# Side-chain replacements in a minibinder against a Chloroflexota acyltransferase

The target is a phospholipid/glycerol acyltransferase domain-containing protein from Chloroflexota.

Target sequence: MIARQKPELRILGREFIPAHSPCVITFNHYHRPGFQAWWLALGVAAVVKEEMHWVITSELTFPGNWYAFVGRPLSRWVLRKMAHTYTFTGMPPMPPRPQDAGARAVAVRQVLSYIKYTENPMLGLAPEGGDNPDGIVCMPAPGLGRFGLLLAGAGLSIVPVGAYESDGSFCLRFGPKYELKVPAGLSARQKDLQAARIIMQNIANLLPTSLRGDFE

Starting minibinder: QHLTRSQLALIIMMIFENYGHHGALFEILEAFSDDDGRISIEDLVKILKKNGVDPEVVRFIEKVLSQ

Structure prediction before any mutation:
């Protein structure tokens, strides 16, 4: 639990924090015992002054214990209120399973609808999709790069954020905005891999070397 | 100062997943309903303290939201 240590929040690269522009804020899934991805998202949401739409895995949006909760009248009221107030899209678990194809398509359509009907769409995304045991960045599951290209095609730039701890501080380092592009002539699989690598390399560049994994 | 809807949603998910303070969840949602879907940082902190959320967690949430 975070309370075991009192990390100071440090925001680095404040000049790169997006103000009012269509973008996807991408950050690594930093993790250690007592610290969880929700704190990363909250930190980003606290410094980005615009309302954001979060794309997160279904185990974070609707964890298994919610199913037991849903069967009660109070829980239905809670879920209805959350559905009206939440700016979330839940993605099925990674790696992709065939039984989730319909739910994934619904999630993608929800994101595209948000972008279409929002004057200033701002998304939050952790491309890795889950905690790594050592907090070291890793290549996302297949499909993440293609999703990034879909968002770029819808007009969204990418703002990378590196999340790490240093000297008792929890750091969020914002980096320069970029346009996601891949070379012409690539197969669909090659486009996915290349886009995912670009996304992760831009995040890794903002991290201490020890957390960069294969993205040095 | 008031929470954005995404900040509120993230705090609700943290409370459900990590701490099990369902009484706090009910009070947060009730306060949110009372003010056109908005809740102040001050009111959130009061609710968390009242429901016995660890003071260190409450201080960190307050610090993060005050950025």
């Amino acid at each position: 639990m975070i309370a075991r240590q009192k990390p100071e929040l440090r925001i680095l690269g404040r000049e790169f924090i997006p103000a009012h522009s269509p973008c996807v804020i991408t950050f690594n899934h930093y993790h250690r015992p007592g610290f969880q991805a929700w704190w990363l998202a909250l930190g980003v949401a606290a410094v980005v002054k615009e309302e954001m739409h979060w794309v997160i895995t279904s185990e974070l949006t609707f964890p298994g214990n919610w199913y037991a909760f849903v069967g009660r009248p109070l829980s239905r009221w809670v879920l209805r209120k959350m559905a009206h107030t939440y700016t979330f899209t839940g993605m099925p678990p990674m790696p992709p399973r065939p039984q989730d194809a319909g739910a994934r398509a619904v999630a993608v359509r929800q994101v595209l609808s948000y972008i279409k009907y929002t004057e200033n769409p701002m998304l939050g995304l952790a491309p890795e999709g889950g905690d790594n045991p050592d907090g070291i960045v890793c290549m996302p599951a297949p499909g993440l790069g293609r999703f990034g290209l879909l968002l770029a095609g819808a007009g969204l730039s990418i703002v990378p954020v590196g999340a790490y701890e240093s000297d008792g501080s929890f750091c969020l380092r914002f980096g320069p905005k970029y346009e996601l592009k891949v070379p012409a002539g690539l197969s669909a699989r090659q486009k996915d891999l290349q886009a995912a690598r670009i996304i992760m390399q831009n995040i890794a560049n903002l991290l201490p070397t020890s957390l960069r994994g294969d993205f040095e | 100062q008031h929470l954005t809807r995404s900040q509120l949603a993230l705090i609700i998910m943290m409370i459900f997943e990590n701490y099990g303070h369902h009484g706090a969840l009910f009070e947060i949602l009730e306060a949110f309903s009372d003010d056109d879907g908005r809740i102040s940082i001050e009111d959130l902190v009061k609710i968390l303290k009242k429901n016995g959320v660890d003071p260190e967690v409450v201080r960190f949430i307050e610090k993060v939201l005050s950025q």

Nothing here comes from an assay: every structure and every effect on binding is a model's prediction.

## T4I

The starting design is our first baseline, the design to beat. T4I alters a binder loop residue resting against target E51. In the modelled complex, this candidate binds about as favorably as the baseline. Isoleucine touches target K49, E50 and E51, but these charged neighbors probably offer a hydrophobic side chain little. T4 stays.

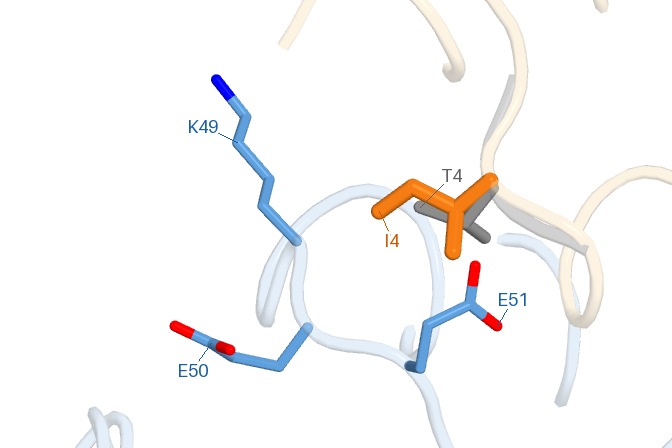
T4I beside target K49, E50 and E51, with the old side chain gray, the new one orange and target residues blue. Dashes in these pictures mark polar contacts in a single prediction; only those that persist from model to model count as bonds in the text.

## I61K

Binder I61, in helix 4, lies against target W39. With lysine here, predicted recognition of the target is poorer than the baseline's. The candidate cannot be placed reliably, so its contacts are unknown; burying a charge is a plausible cost. I61 stays.

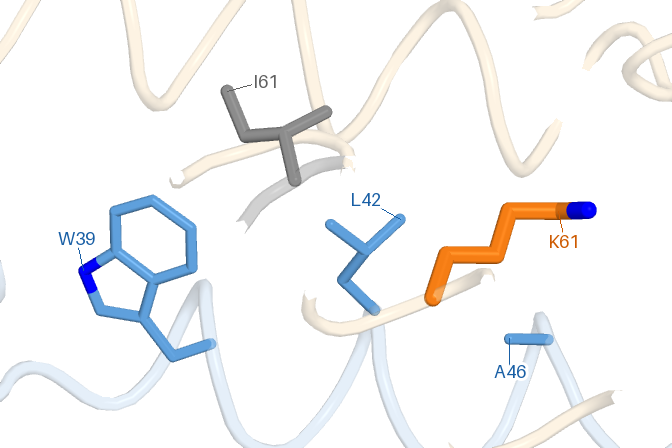
I61K laid onto the earlier design's pose, near target W39, L42 and A46.

## F16I

In helix 1, binder F16 meets target W66 and F69. Following F16I, computed binding is essentially unaltered. Isoleucine keeps W66 and loses F69, while binder R5 picks up target T85. An aromatic ring seems dispensable here, but the replacement is not adopted.

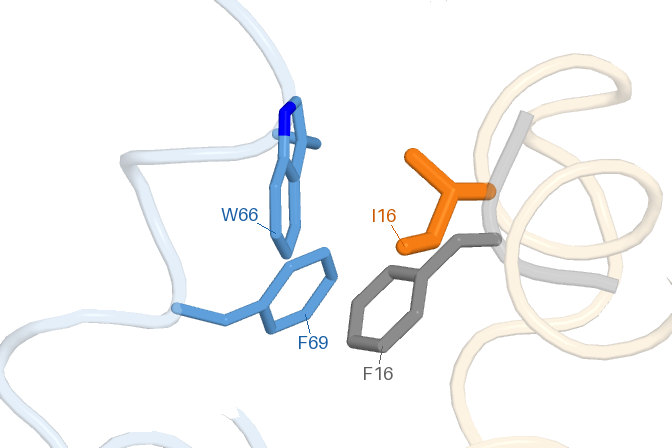
F16I with target W66 and F69.

## D54F

Binder D54 sits in a loop and only grazes target A3. The prediction for D54F is no real change from the baseline. Phenylalanine finds no lasting partner, and contacts elsewhere with target M82, L74 and W39 drop away. A large hydrophobic group presumably needs a surface to cover. D54 stays.

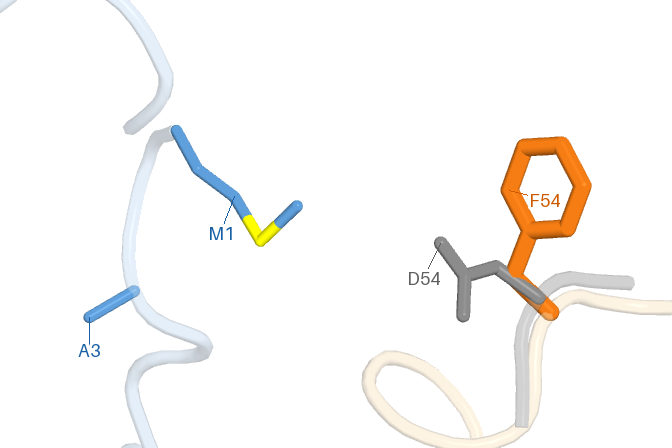
D54F near target M1 and A3.

## V64I

Binder V64, in helix 4, touches target L9 and L42. V64I leaves the predicted hold on the target tighter, and becomes the baseline. Isoleucine keeps both partners and reaches target W39, suggesting that its extra carbon fills a hydrophobic gap. Elsewhere, binder M13 and E17 add packing against target W66 and W38, respectively, and binder H22 hydrogen-bonds to target R72.

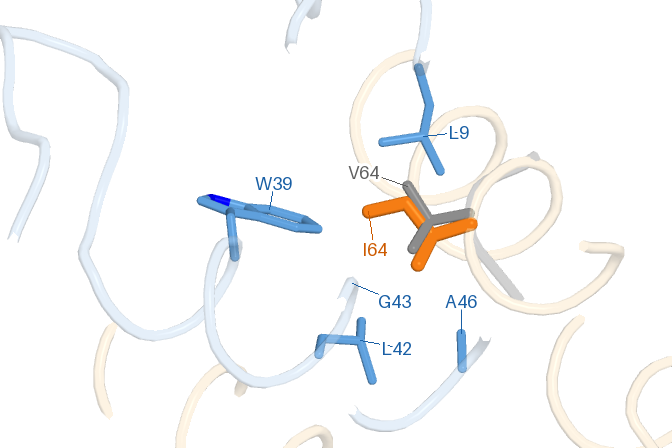
V64I among target L9, W39, L42, G43 and A46.

## E17D

Binder E17, in helix 1, hydrogen-bonds to target W38 and lies against both it and target P63. In the modelled complex, the E17D candidate binds about as well as the baseline. Aspartate loses the packing against W38 but preserves the hydrogen bond and the P63 contact, which may be enough. E17 is retained.

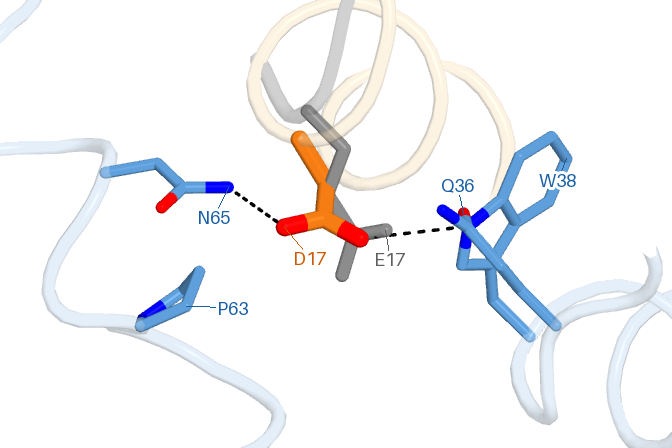
E17D with target Q36, W38, P63 and N65.

## L10K

Binder L10, in helix 1, nestles among target W38, A41, L42 and W54. In the L10K candidate, predicted recognition is far poorer than in the baseline. No trustworthy arrangement of the complex emerges. Lysine would probably have to shed its water in this hydrophobic pocket without a compensating charge. L10 stays.

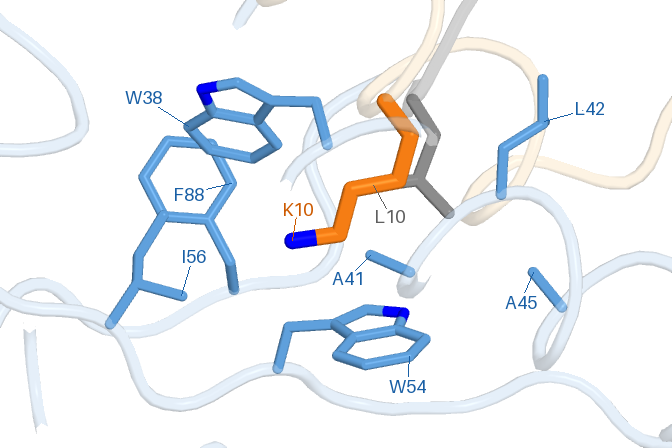
L10K amid target W38, A41, L42, W54 and F88.

## Y19L

Binder Y19, in helix 1, has no persistent target contact in the baseline. After Y19L, modelled binding is much the same. Leucine finds no partner either, so this position seems to contribute little, although a few contacts shift elsewhere. Y19 is kept.

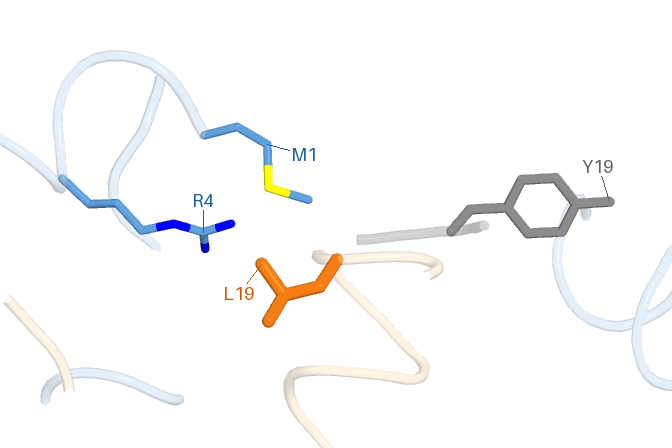
Y19L near target M1 and R4, with the old binder laid onto the new pose.

## S33A

In helix 2, binder S33 hydrogen-bonds to target K81. S33A registers as no appreciable change in predicted binding. Alanine cannot make that bond and instead leans on target W77, perhaps an even trade. The baseline keeps S33.

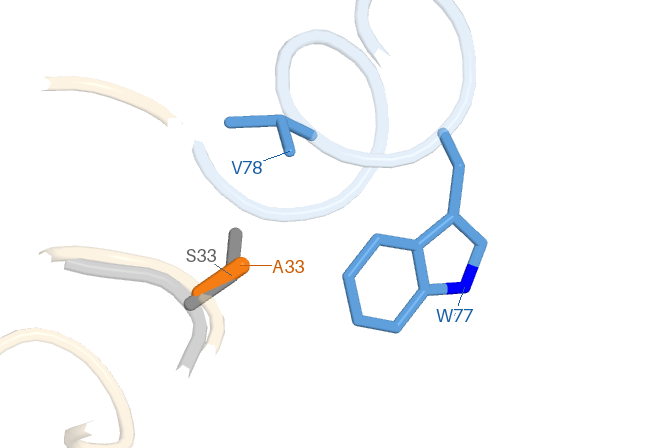
S33A near target W77 and V78, with the old binder laid onto the new pose.

## N18E

Binder N18, in helix 1, currently lacks a stable target partner. N18E tightens the computed hold and joins V64I in the baseline. Glutamate lies against target Q36 and W38, probably helped by its greater length. Binder D54 also gains a salt bridge to target R4, and binder Y19 meets target M1, so the benefit may not be purely local.

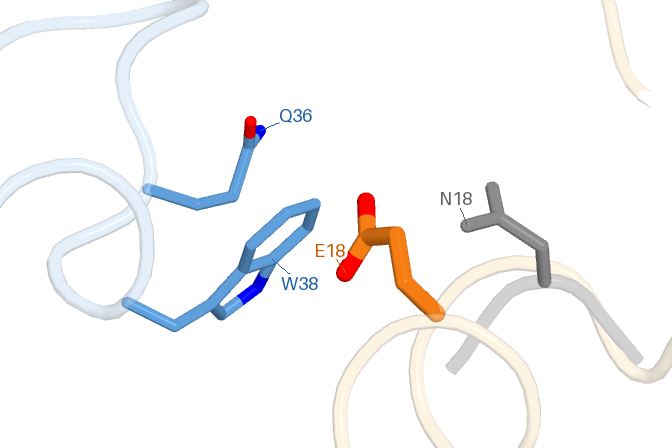
N18E with target Q36 and W38.

## M14I

Binder M14, in helix 1, contacts target W38 and W39. The M14I candidate is predicted to bind more favorably than the baseline and takes its place. Isoleucine keeps both tryptophans and adds target L42. Its branched, less flexible side chain may fit this patch more snugly. Binder S6 also gains hydrogen bonds to target E51 and the backbone of target M52.

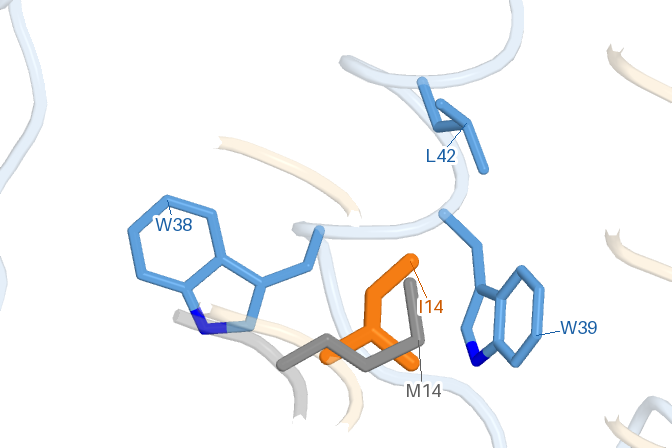
M14I against target W38, W39 and L42.

## E17D alongside I14 and E18

In this baseline, binder E17 simply rests against target W38. With E17D, predicted recognition is about equal to the baseline's. Aspartate touches target P63 instead. Either acidic side chain appears acceptable, and E17 stays.

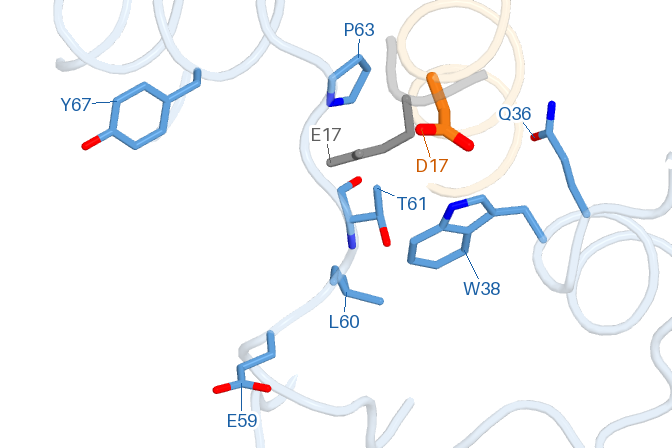
E17D with nearby target residues, including Q36, W38, T61 and P63.

## E17L

This replacement removes the charge from binder E17, beside target W38. Following E17L, predicted binding is reduced. Leucine still touches W38, but the distant salt bridge from binder D54 to target R4 disappears amid other shifts. Since aspartate is tolerated, the position may prefer a polar or acidic group, though the local contacts do not settle this. E17 stays.

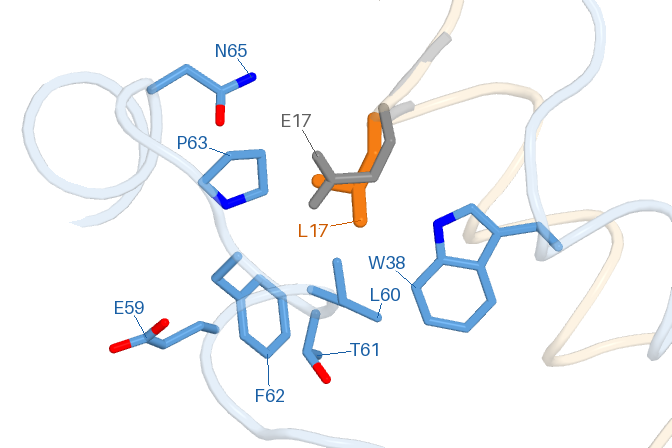
E17L with surrounding target residues, including W38, T61, P63 and N65.

## M13D

Binder M13, in helix 1, also presses against target W38. M13D is predicted to be a large regression from the baseline, and yields no dependable pose. A short, charged side chain likely covers the tryptophan poorly and is costly to bury. M13 is retained.

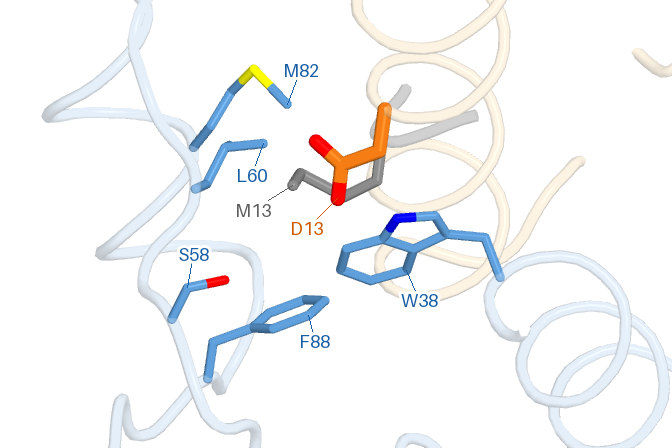
M13D among target W38, S58, L60, M82 and F88.

## A9F

Binder A9, in helix 1, touches target Y86 and F88. A9F leaves the modelled grip tighter and is carried into the baseline. The ring contacts target I56, M82, T87 and F88, apparently filling largely hydrophobic space beyond a methyl group's reach. Compare D54F, where the same side chain finds nothing to settle against.

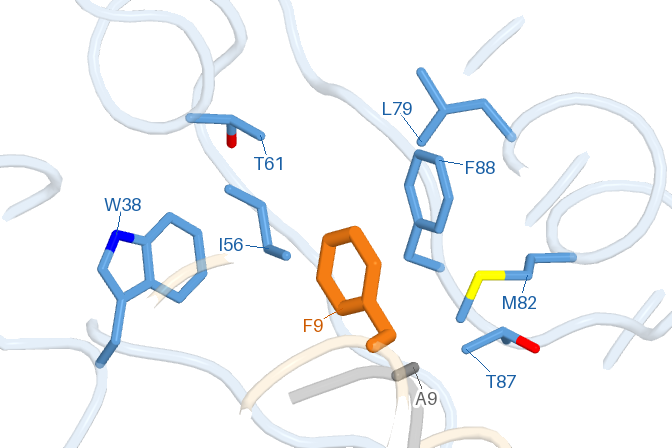
A9F amid target residues including I56, M82, T87 and F88.

## I64V

Binder I64 touches target L9, W39 and L42, and I64V restores the starting residue. In the computed complex, this candidate binds far less favorably than the baseline. Valine keeps L9 and L42 but loses W39. Together with V64I, this supports the inference that reaching that tryptophan matters. I64 stays.

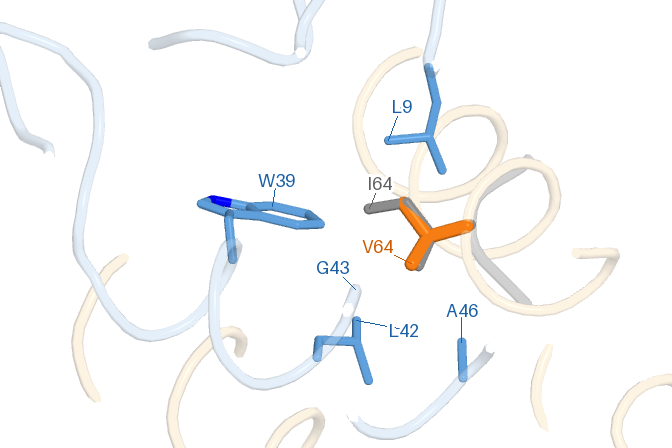
I64V among target L9, W39, L42, G43 and A46.

## L10V

L10V shortens the binder side chain lodged among target W38, A41, L42 and W54. Predicted recognition is far poorer than the baseline's. Valine touches the same residues, so the identity of its partners does not explain the drop. It may fill the pocket less fully or suit the helix less well. Binder S6 also loses its hydrogen bond to target W54, and binder D54 its salt bridge. L10 stays.

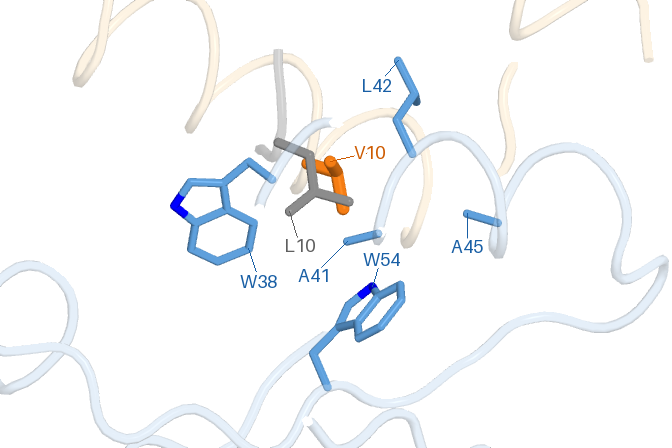
L10V with target W38, A41, L42, A45 and W54.

## The resulting design

The best design overall is A9F+M14I+N18E+V64I. It is predicted to bind far better than the start, with a confidently modelled interface.

Final sequence: QHLTRSQLFLIIMIIFEEYGHHGALFEILEAFSDDDGRISIEDLVKILKKNGVDPEVVRFIEKILSQ

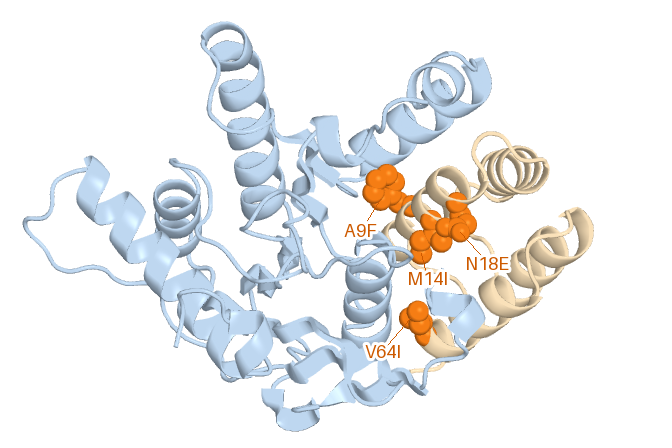
The whole final complex, with the target pale blue, the binder pale orange and the side chains of A9F+M14I+N18E+V64I as orange spheres.

## What this target wants from a binder

The predictions favor closely fitted hydrophobic side chains on binder helices 1 and 4, gathered around target W38, W39 and L42. On the binder, that means leucine at 10, methionine at 13 and isoleucine at 14, 61 and 64, with phenylalanine at 9 reaching toward target M82 and F88.

Beside this core, near target Q36 and W38, they favor glutamate at binder position 18 and either acidic residue at 17. Binder positions 4, 16, 19, 33 and 54 tolerate the replacements tried but gain nothing from the added or altered hydrophobic groups.

The predictions argue against putting charge into the core, as in L10K, M13D and I61K, against shrinking binder positions 10 or 64 to valine, and against leucine at 17.